Designing a nanobody against a bacterial YciI family protein

A phenylalanine on one helix of the target, a bacterial YciI family protein, is the landmark of this site: three phenylalanines of the starting nanobody gather around it.

Target sequence: MKYVCLGYIEEKKWETMSASGRNDFIDTCFAYDDVLRKEGRFIGGEALQSSRNAVTLQWKNGKVSITEGPYAETKEQLGGILILEARDLNHAIQLMSKHPGVKAGPFEIRPAEDLTGMILDSERRRSERGNEPERSGT

Starting binder sequence: QVQLQESGGGLVQPGGSLRLSCAASGSILSDDVVGWYRQAPGKQREPVAISFDPDFTDYAEPVKGRFTISRDNAQNKVYLQMNSLKPEDTAVYYCWLFSFAPFGGSWGQGTQVTVSS

Computed backbone of the complex, before any changes:
């Protein structure tokens, strides 16, 4: 089963670290990610740029409102994601607890929804809506 | 920045043993990440053993069962016990430390291990 691990950081604290210190930390985290890959537990991951590079879209007053910055102005911001393959939540917690990144900021772990059944059911429902010409593809 | 100095390298026959030592100029904490990497001539440096915490260590497949990383935090030392040495283990061995207090990582200067008959 897939588990999404949301890593949060205090960006001001991160930005005041030396470049060599940040690189050393990144190298240590990637060493653990390589262990996860070797064991078939690493599905994917992304590191995010600063929240100042975010754009927030909201439906307001009958249109899409666009504002610069993150949705929530908080001390800790989402800094990255890690997607684990684990047997259950307890196993995901065991894997993530050993990740060096946990010592730099909190991680929120949630099981991913398996959308396969929902996708197939939706495709079935949409294809059964009358005798309209079916769109090619897919 | 913590300074690391390896020792205990040398020439050994196949099947022999060596114990590498890494002395740190500062404290090694229980939650620090410590490890050993090696670099053979003409090859990239590769991980050998990495202790991510006291209860979890990863070993490279070629050294599993033969090498053991350990630490003595009271003496600020990290060790690599190398048994059943093979010619393929010939390399410069580097100690690595990453700490969260003070935040940062360090490499040692390296110690040569040569396994030759």
């Amino acid at each position: 089963m897939k588990y999404v691990c949301l890593g949060y950081i205090e960006e001001k604290k991160w930005e005041t670290m030396s470049a060599s210190g940040r690189n050393d930390f990144i190298d240590t985290c990637f060493a653990y990610d390589d262990v996860l890959r070797k064991e078939g537990r690493f599905i994917g991951g992304e590191a995010l740029q600063s929240s100042r590079n975010a754009v927030t879209l909201q439906w307001k007053n009958g249109k899409v409102s666009i504002t610069e910055g993150p949705y929530a102005e908080t001390k800790e911001q989402l800094g990255g994601i890690l997607i684990l393959e684990a047997r259950d939540l307890n196993h995901a917690i065991q894997l993530m607890s050993k990740h060096p990144g946990v010592k730099a900021g909190p991680f929120e772990i949630r099981p991913a929804e398996d959308l396969t059944g929902m996708i197939l059911d939706s495709e079935r429902r949409r294809s059964e809506r009358g005798n309209e010409p079916e769109r090619s593809g897919t | 920045q913590v300074q690391l100095q390896e020792s205990g390298g040398g020439l050994v026959q196949p099947g022999g043993s060596l114990r590498l030592s890494c002395a740190a100029s500062g404290s090694i904490l229980s939650d620090d990440v410590v490890g050993w990497y090696r670099q053979a001539p003409g090859k990239q440096r590769e991980p050998v053993a990495i202790s991510f915490d006291p209860d979890f260590t990863d070993y490279a497949e070629p050294v599993k069962g033969r090498f053991t990383i350990s630490r003595d935090n009271a003496q600020n030392k990290v060790y690599l016990q190398m048994n059943s040495l093979k010619p393929e283990d010939t390399a410069v061995y580097y100690c690595w430390l990453f700490s969260f207090a003070p935040f940062g990582g360090s490499w040692g200067q390296g110690t040569q291990v040569t396994v030759s008959s």

All structures and outcomes here are computed rather than measured, with each mutation's effect inferred from a prediction of the interface. Numbering runs sequentially along each chain and follows no antibody scheme.

The landmark is target Phe25, and its partners are Phe98, Phe100 and Phe103 of the binder's CDR3 loop. CDR2 covers the region around target Tyr32, Val35 and Lys38. In CDR1, binder Asp31 meets target Lys103, and binder Val33 rests on target Thr28. Each trial modifies the best design so far, called the baseline, and is compared with it.

Trial 1. Leucine goes in place of binder Phe100, whose ring lies against target Phe25, Pro100 and Lys103. Predicted binding is weaker, and phenylalanine stays. Leucine keeps only the lysine contact, and binder Phe52 also loses touch with target Pro100. The smaller, branched side chain probably cannot span the surface that the flat ring covers.

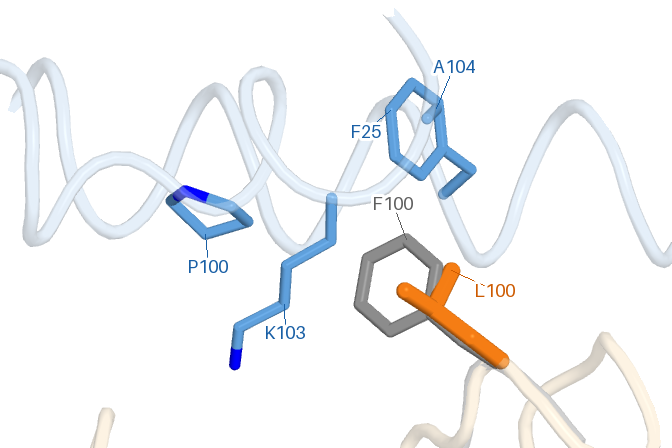
Leucine (orange) in place of binder Phe100 (gray), with target Phe25, Pro100, Lys103 and Ala104 in blue. In every panel, a dashed line is a polar contact in that particular model; only those that persist from model to model count as bonds in the text.

Trial 2. CDR1 receives aspartate in place of Leu29, which has no consistent contact with the target. The mutation is predicted to be beneficial and enters the baseline. Aspartate finds no regular partner either, so the contacts do not explain the gain.

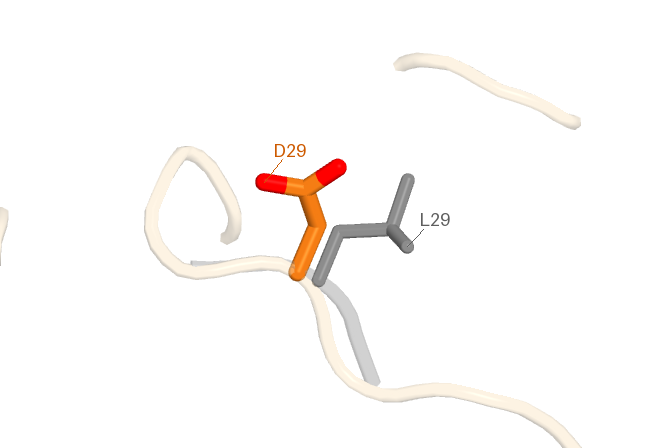
Aspartate in place of binder Leu29, with no target residue near enough to draw.

Trial 3. Alanine is put in place of binder Asp58, a CDR2 residue that rests on target Val35, forms a salt bridge with target Lys38 and sits near the like charge of target Glu39. Computed binding goes down, so aspartate remains. Alanine still meets the valine, but the salt bridge disappears, as does the backbone hydrogen bond from binder Tyr59 to the same lysine. These links seem to outweigh any relief from charge repulsion.

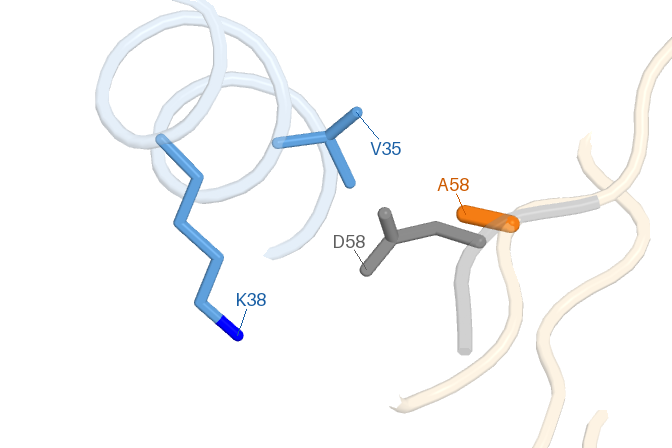
Alanine in place of binder Asp58, beside target Val35 and Lys38.

Trial 4. Tyrosine is tried in place of binder Asp58, the charged partner of target Lys38. Predicted binding is far weaker, and the baseline stands. The ring lies against target Val35 and Lys38, and binder Trp96 gains contact with target Ala31. However, the salt bridge and binder Tyr59's hydrogen bond are gone, and binder Phe52 leaves target Pro100. Bulk apparently cannot replace the charge and may disturb neighboring packing.

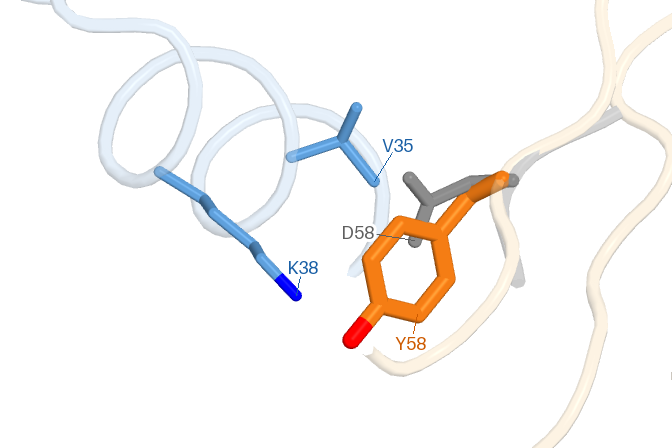
Tyrosine in place of binder Asp58, with target Val35 and Lys38.

Trial 5. The binder takes tyrosine in place of Phe56, a CDR2 ring touching target Tyr32, Val35 and Lys98. This is predicted to be neutral and is not carried forward. All three contacts persist, suggesting that the shared ring does the work and the hydroxyl adds little.

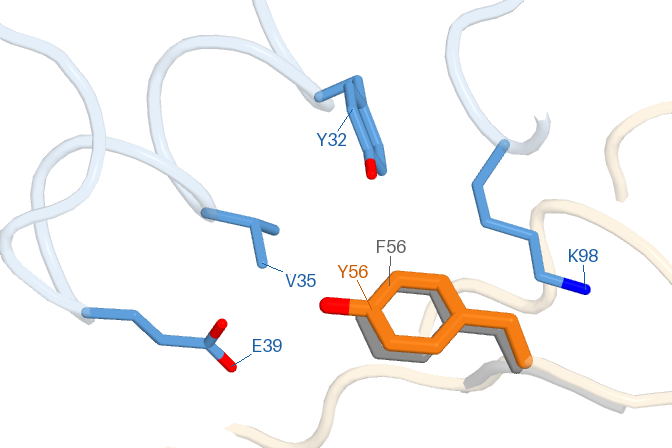
Tyrosine in place of binder Phe56, among target Tyr32, Val35, Glu39 and Lys98.

Trial 6. Two binder mutations come together: glycine in place of Asp58 and phenylalanine in place of Tyr59. The original residues hold target Lys38 by a salt bridge and a backbone hydrogen bond, respectively. The pair is expected to hurt and is dropped. Glycine only grazes target Val35, and phenylalanine hardly reaches the lysine. Losing both polar links is a plausible cause, though the two mutations' shares cannot be separated.

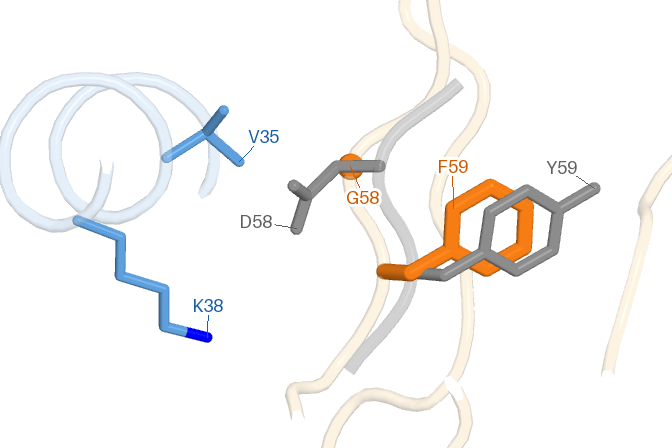
Glycine and phenylalanine in place of binder Asp58 and Tyr59, near target Val35 and Lys38.

Trial 7. Tyrosine goes in place of binder Phe52, which nestles among target Ala31, Tyr32, Val35 and Pro100. Computed binding goes down sharply, and phenylalanine is retained. The mutant cannot be placed reliably on the target, so its contacts are unknown. One inference is that this largely nonpolar patch fits phenylalanine too closely to accept a hydroxyl, which needs both room and a hydrogen-bond partner.

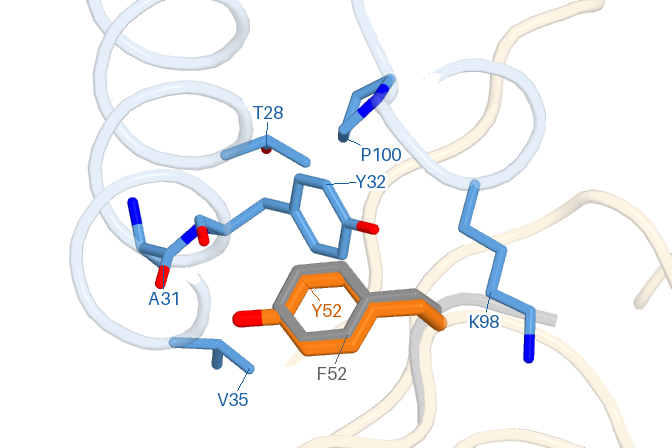
Tyrosine in place of binder Phe52, with target Thr28, Ala31, Tyr32, Val35, Lys98 and Pro100.

Trial 8. Asparagine stands in place of binder Asp58, which touches target Val35 and pairs with target Lys38. The mutation is predicted to be deleterious and is set aside. The valine contact survives, but the salt bridge and binder Tyr59's hydrogen bond do not. Since asparagine has nearly the shape of aspartate, negative charge is probably what all the replacements so far have lacked.

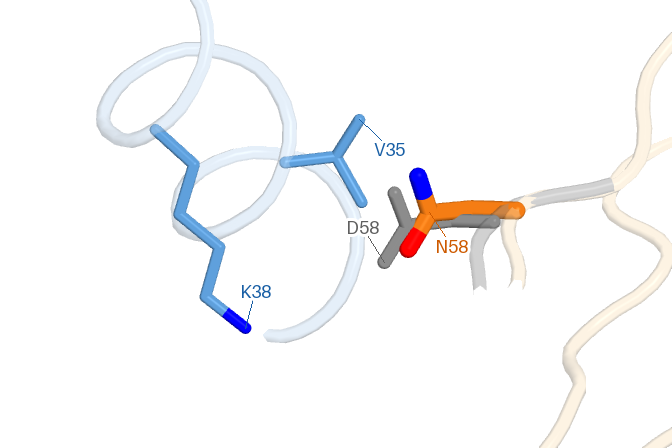
Asparagine in place of binder Asp58, next to target Val35 and Lys38.

Trial 9. CDR3 receives tyrosine in place of Gly104, which just brushes target Asp24. Predicted binding is about the same, so the baseline keeps glycine. Tyrosine makes equally little contact, while binder Phe103 trades target Gly21 for target Ala104. There seems to be room for a large side chain here, but little for it to grip.

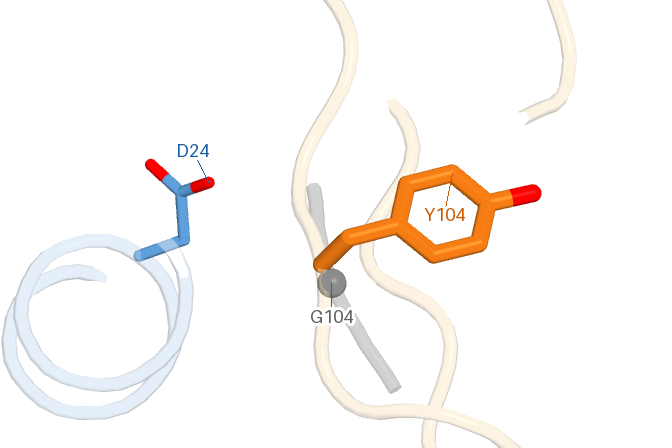
Tyrosine in place of binder Gly104, with target Asp24.

Trial 10. Lysine is put in place of binder Gly105, which makes a backbone hydrogen bond to target Asp24. This is expected to hurt badly, and glycine stays. Lysine lies against that aspartate and forms a salt bridge, but the backbone bond is lost, as is the one between binder Tyr59 and target Lys38. Binder Phe103 again exchanges target Gly21 for Ala104. A side chain here may shift the whole binder, costing more than a new charge pair repays.

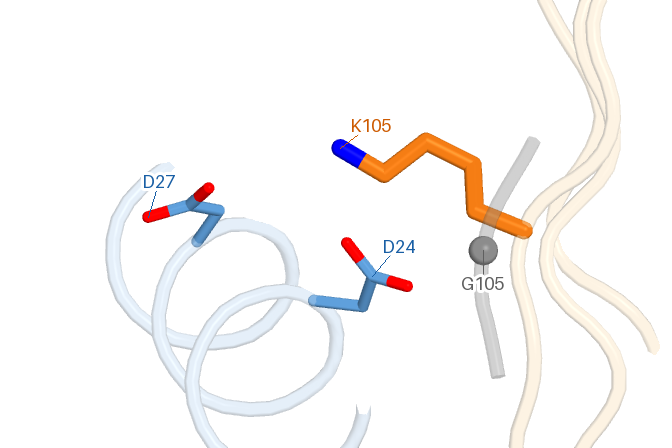
Lysine in place of binder Gly105, beside target Asp24 and Asp27.

Trial 11. Proline is tried in place of binder Phe100, the ring spanning target Phe25, Pro100 and Lys103. Predicted binding is much weaker, leaving the baseline as it is. No trustworthy arrangement of the complex emerges. Like leucine, proline removes the aromatic surface, and its constrained backbone may also distort CDR3.

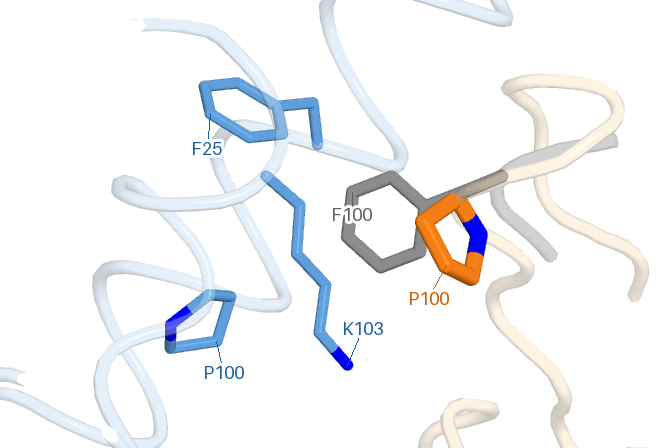
Proline in place of binder Phe100, with target Phe25, Pro100 and Lys103.

Trial 12. The binder takes leucine in place of Pro102, a CDR3 residue without a lasting target contact. Computed binding goes up, and leucine joins Asp29 in the baseline. It has no lasting contact either, so direct packing does not account for the result. Removing proline's constraint might help the neighboring rings settle.

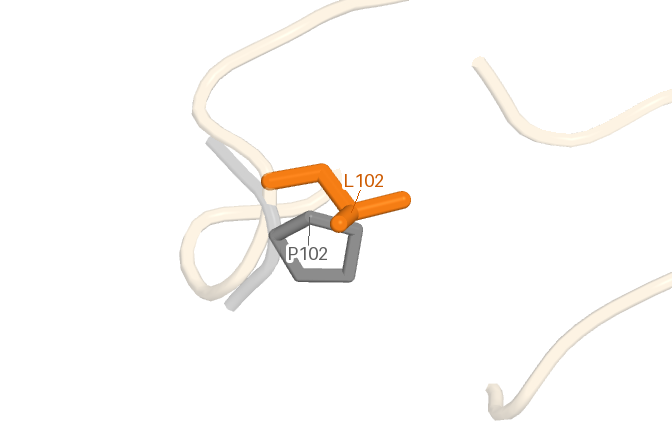
Leucine in place of binder Pro102, with no target residue within drawing range.

Trial 13. Tyrosine goes in place of binder Phe103, which in this baseline touches target Trp14, Met17, Gly21 and Phe25. The mutation is predicted to be deleterious and is discarded. Tyrosine keeps only the methionine and phenylalanine contacts. Its hydroxyl probably suits this nonpolar corner poorly and displaces the ring.

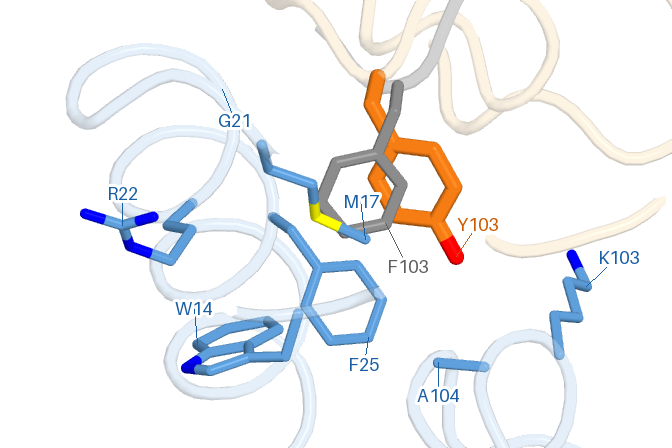
Tyrosine in place of binder Phe103, among target residues including Trp14, Met17, Gly21 and Phe25.

Trial 14. The binder receives proline in place of Val33, which rests on target Thr28, and glutamine in place of Gly105, which has a backbone hydrogen bond to target Asp24. Computed binding falls steeply, and neither is kept. Both contacts survive, and glutamine adds packing and another hydrogen bond to the aspartate. Yet binder Phe52 loses target Pro100, along with a backbone hydrogen bond that it makes to target Lys103 in the baseline. Either mutation could be unsettling this part of CDR2.

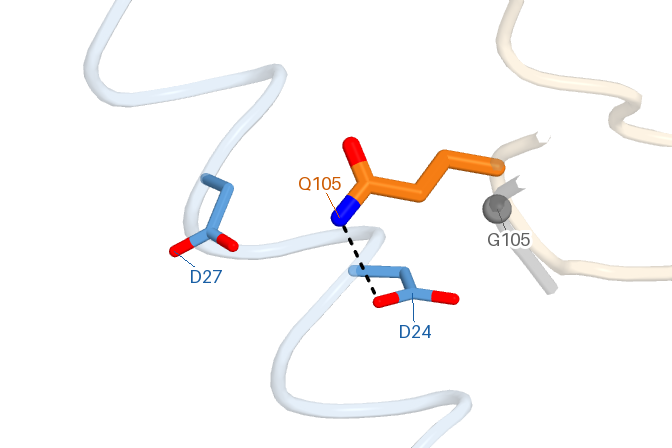
Glutamine in place of binder Gly105, near target Asp24 and Asp27.

Trial 15. Tyrosine in place of binder Phe56 is tested again, now with binder Leu102 present and the original ring still against target Tyr32, Val35 and Lys98. Predicted binding is essentially unchanged, and phenylalanine remains. This time tyrosine loses the valine contact while keeping the other two, which suggests some latitude in how the ring sits.

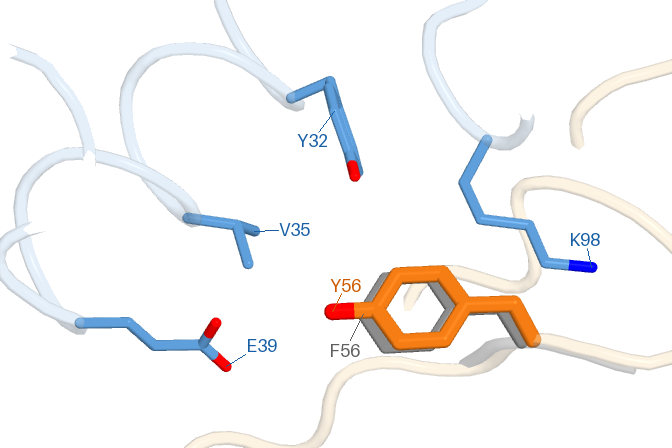
Tyrosine in place of binder Phe56, with target Tyr32, Val35, Glu39 and Lys98.

Trial 16. CDR3 takes asparagine in place of Trp96, which leans on target Asp24, and aspartate in place of Gly104, which skims target Gly21 and Asp24. Together they are expected to help, and both pass into the baseline. Asparagine has no regular target partner, and aspartate makes the same glancing contacts as glycine. The contacts leave the gain unexplained, and neither mutation can be credited alone.

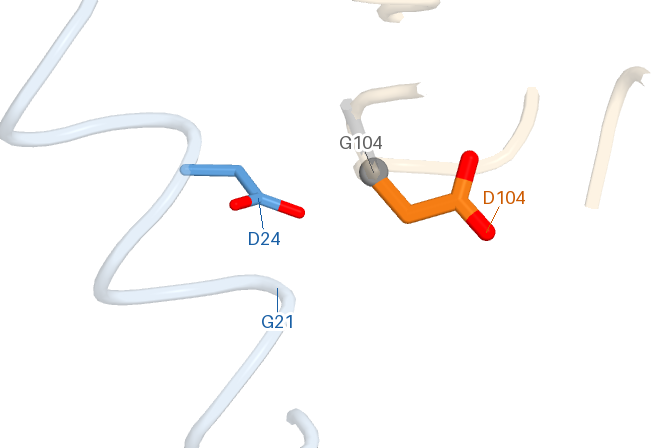
Aspartate in place of binder Gly104, beside target Gly21 and Asp24.

Trial 17. CDR2 receives glutamate in place of Asp53, which lightly touches target Lys98 and Lys103, and leucine in place of Phe56, which lies on target Tyr32, Val35 and Lys98. Predicted binding is weaker, so both are dropped. Glutamate grazes only target Lys98, and leucine misses the valine. Binder Phe52 loses its links to target Pro100 and Lys103, while binder Asp58 no longer sits near target Glu39. Looser CDR2 packing is a likely cause, and either mutation may contribute.

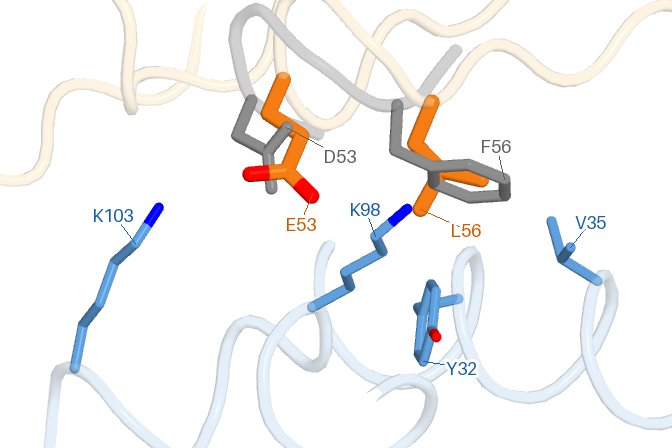
Leucine and glutamate in place of binder Phe56 and Asp53, with target Tyr32, Val35, Lys98 and Lys103.

Trial 18. Leucine goes in place of both Phe52 and Phe100 of the binder. The first ring contacts target Ala31, Tyr32 and Val35, the second target Phe25, and both residues engage target Pro100 and Lys103. The combination is predicted to be strongly deleterious and is not adopted. The modelled complex is too uncertain to read for contacts. Leucine at binder position 100 was already unfavorable alone, and removing a second ring plausibly deepens the loss.

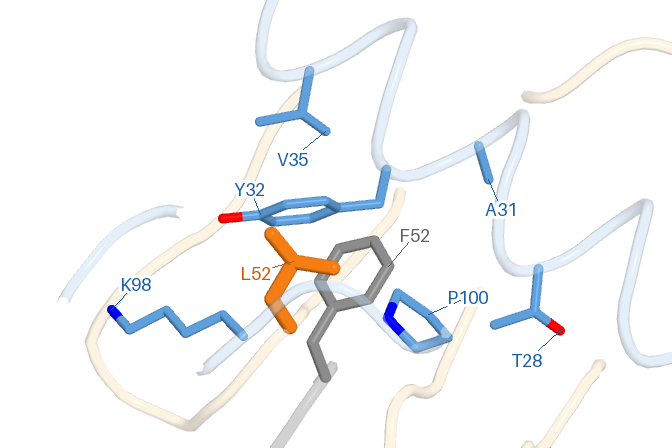
Leucine in place of binder Phe52, among target Thr28, Ala31, Tyr32, Val35, Lys98 and Pro100.

The best design carries aspartate in place of Leu29, asparagine in place of Trp96, leucine in place of Pro102 and aspartate in place of Gly104. Its predicted binding is far stronger than that of the starting nanobody, and its interface is modelled with confidence.

Final binder sequence: QVQLQESGGGLVQPGGSLRLSCAASGSIDSDDVVGWYRQAPGKQREPVAISFDPDFTDYAEPVKGRFTISRDNAQNKVYLQMNSLKPEDTAVYYCNLFSFALFDGSWGQGTQVTVSS

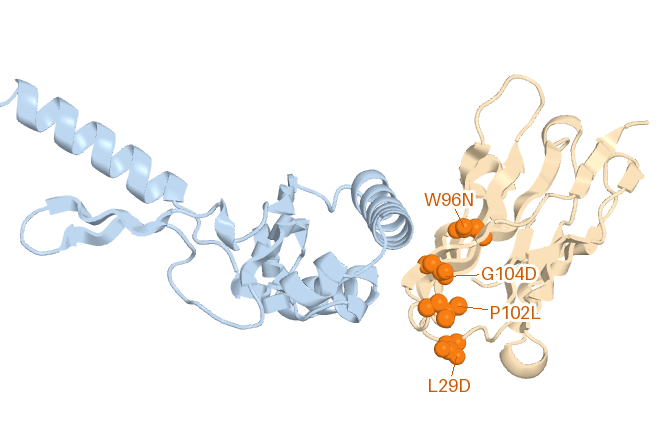
The whole final complex, with the target pale blue, the binder pale orange and side chains that differ from the start as orange spheres.

Against this target, the predictions favor aromatic rings laid along the nonpolar faces of its helices. Binder positions 52, 100 and 103 prefer phenylalanine to every alternative tried, while position 56 accepts phenylalanine or tyrosine. Binder Phe98 and Asp31 also form part of the interface but remain untested. The favored polar anchors are binder Asp58 and Tyr59 at target Lys38, and binder Gly105 with its backbone hydrogen bond to target Asp24.

The predictions argue against hydroxyls on binder rings 52 and 103, smaller residues in place of the contacting phenylalanines, loss of the negative charge at 58 and, probably, any long side chain at 105. They favor preserving this core and varying the loop positions around it, where every retained substitution leaves a residue with little or no direct contact with the target.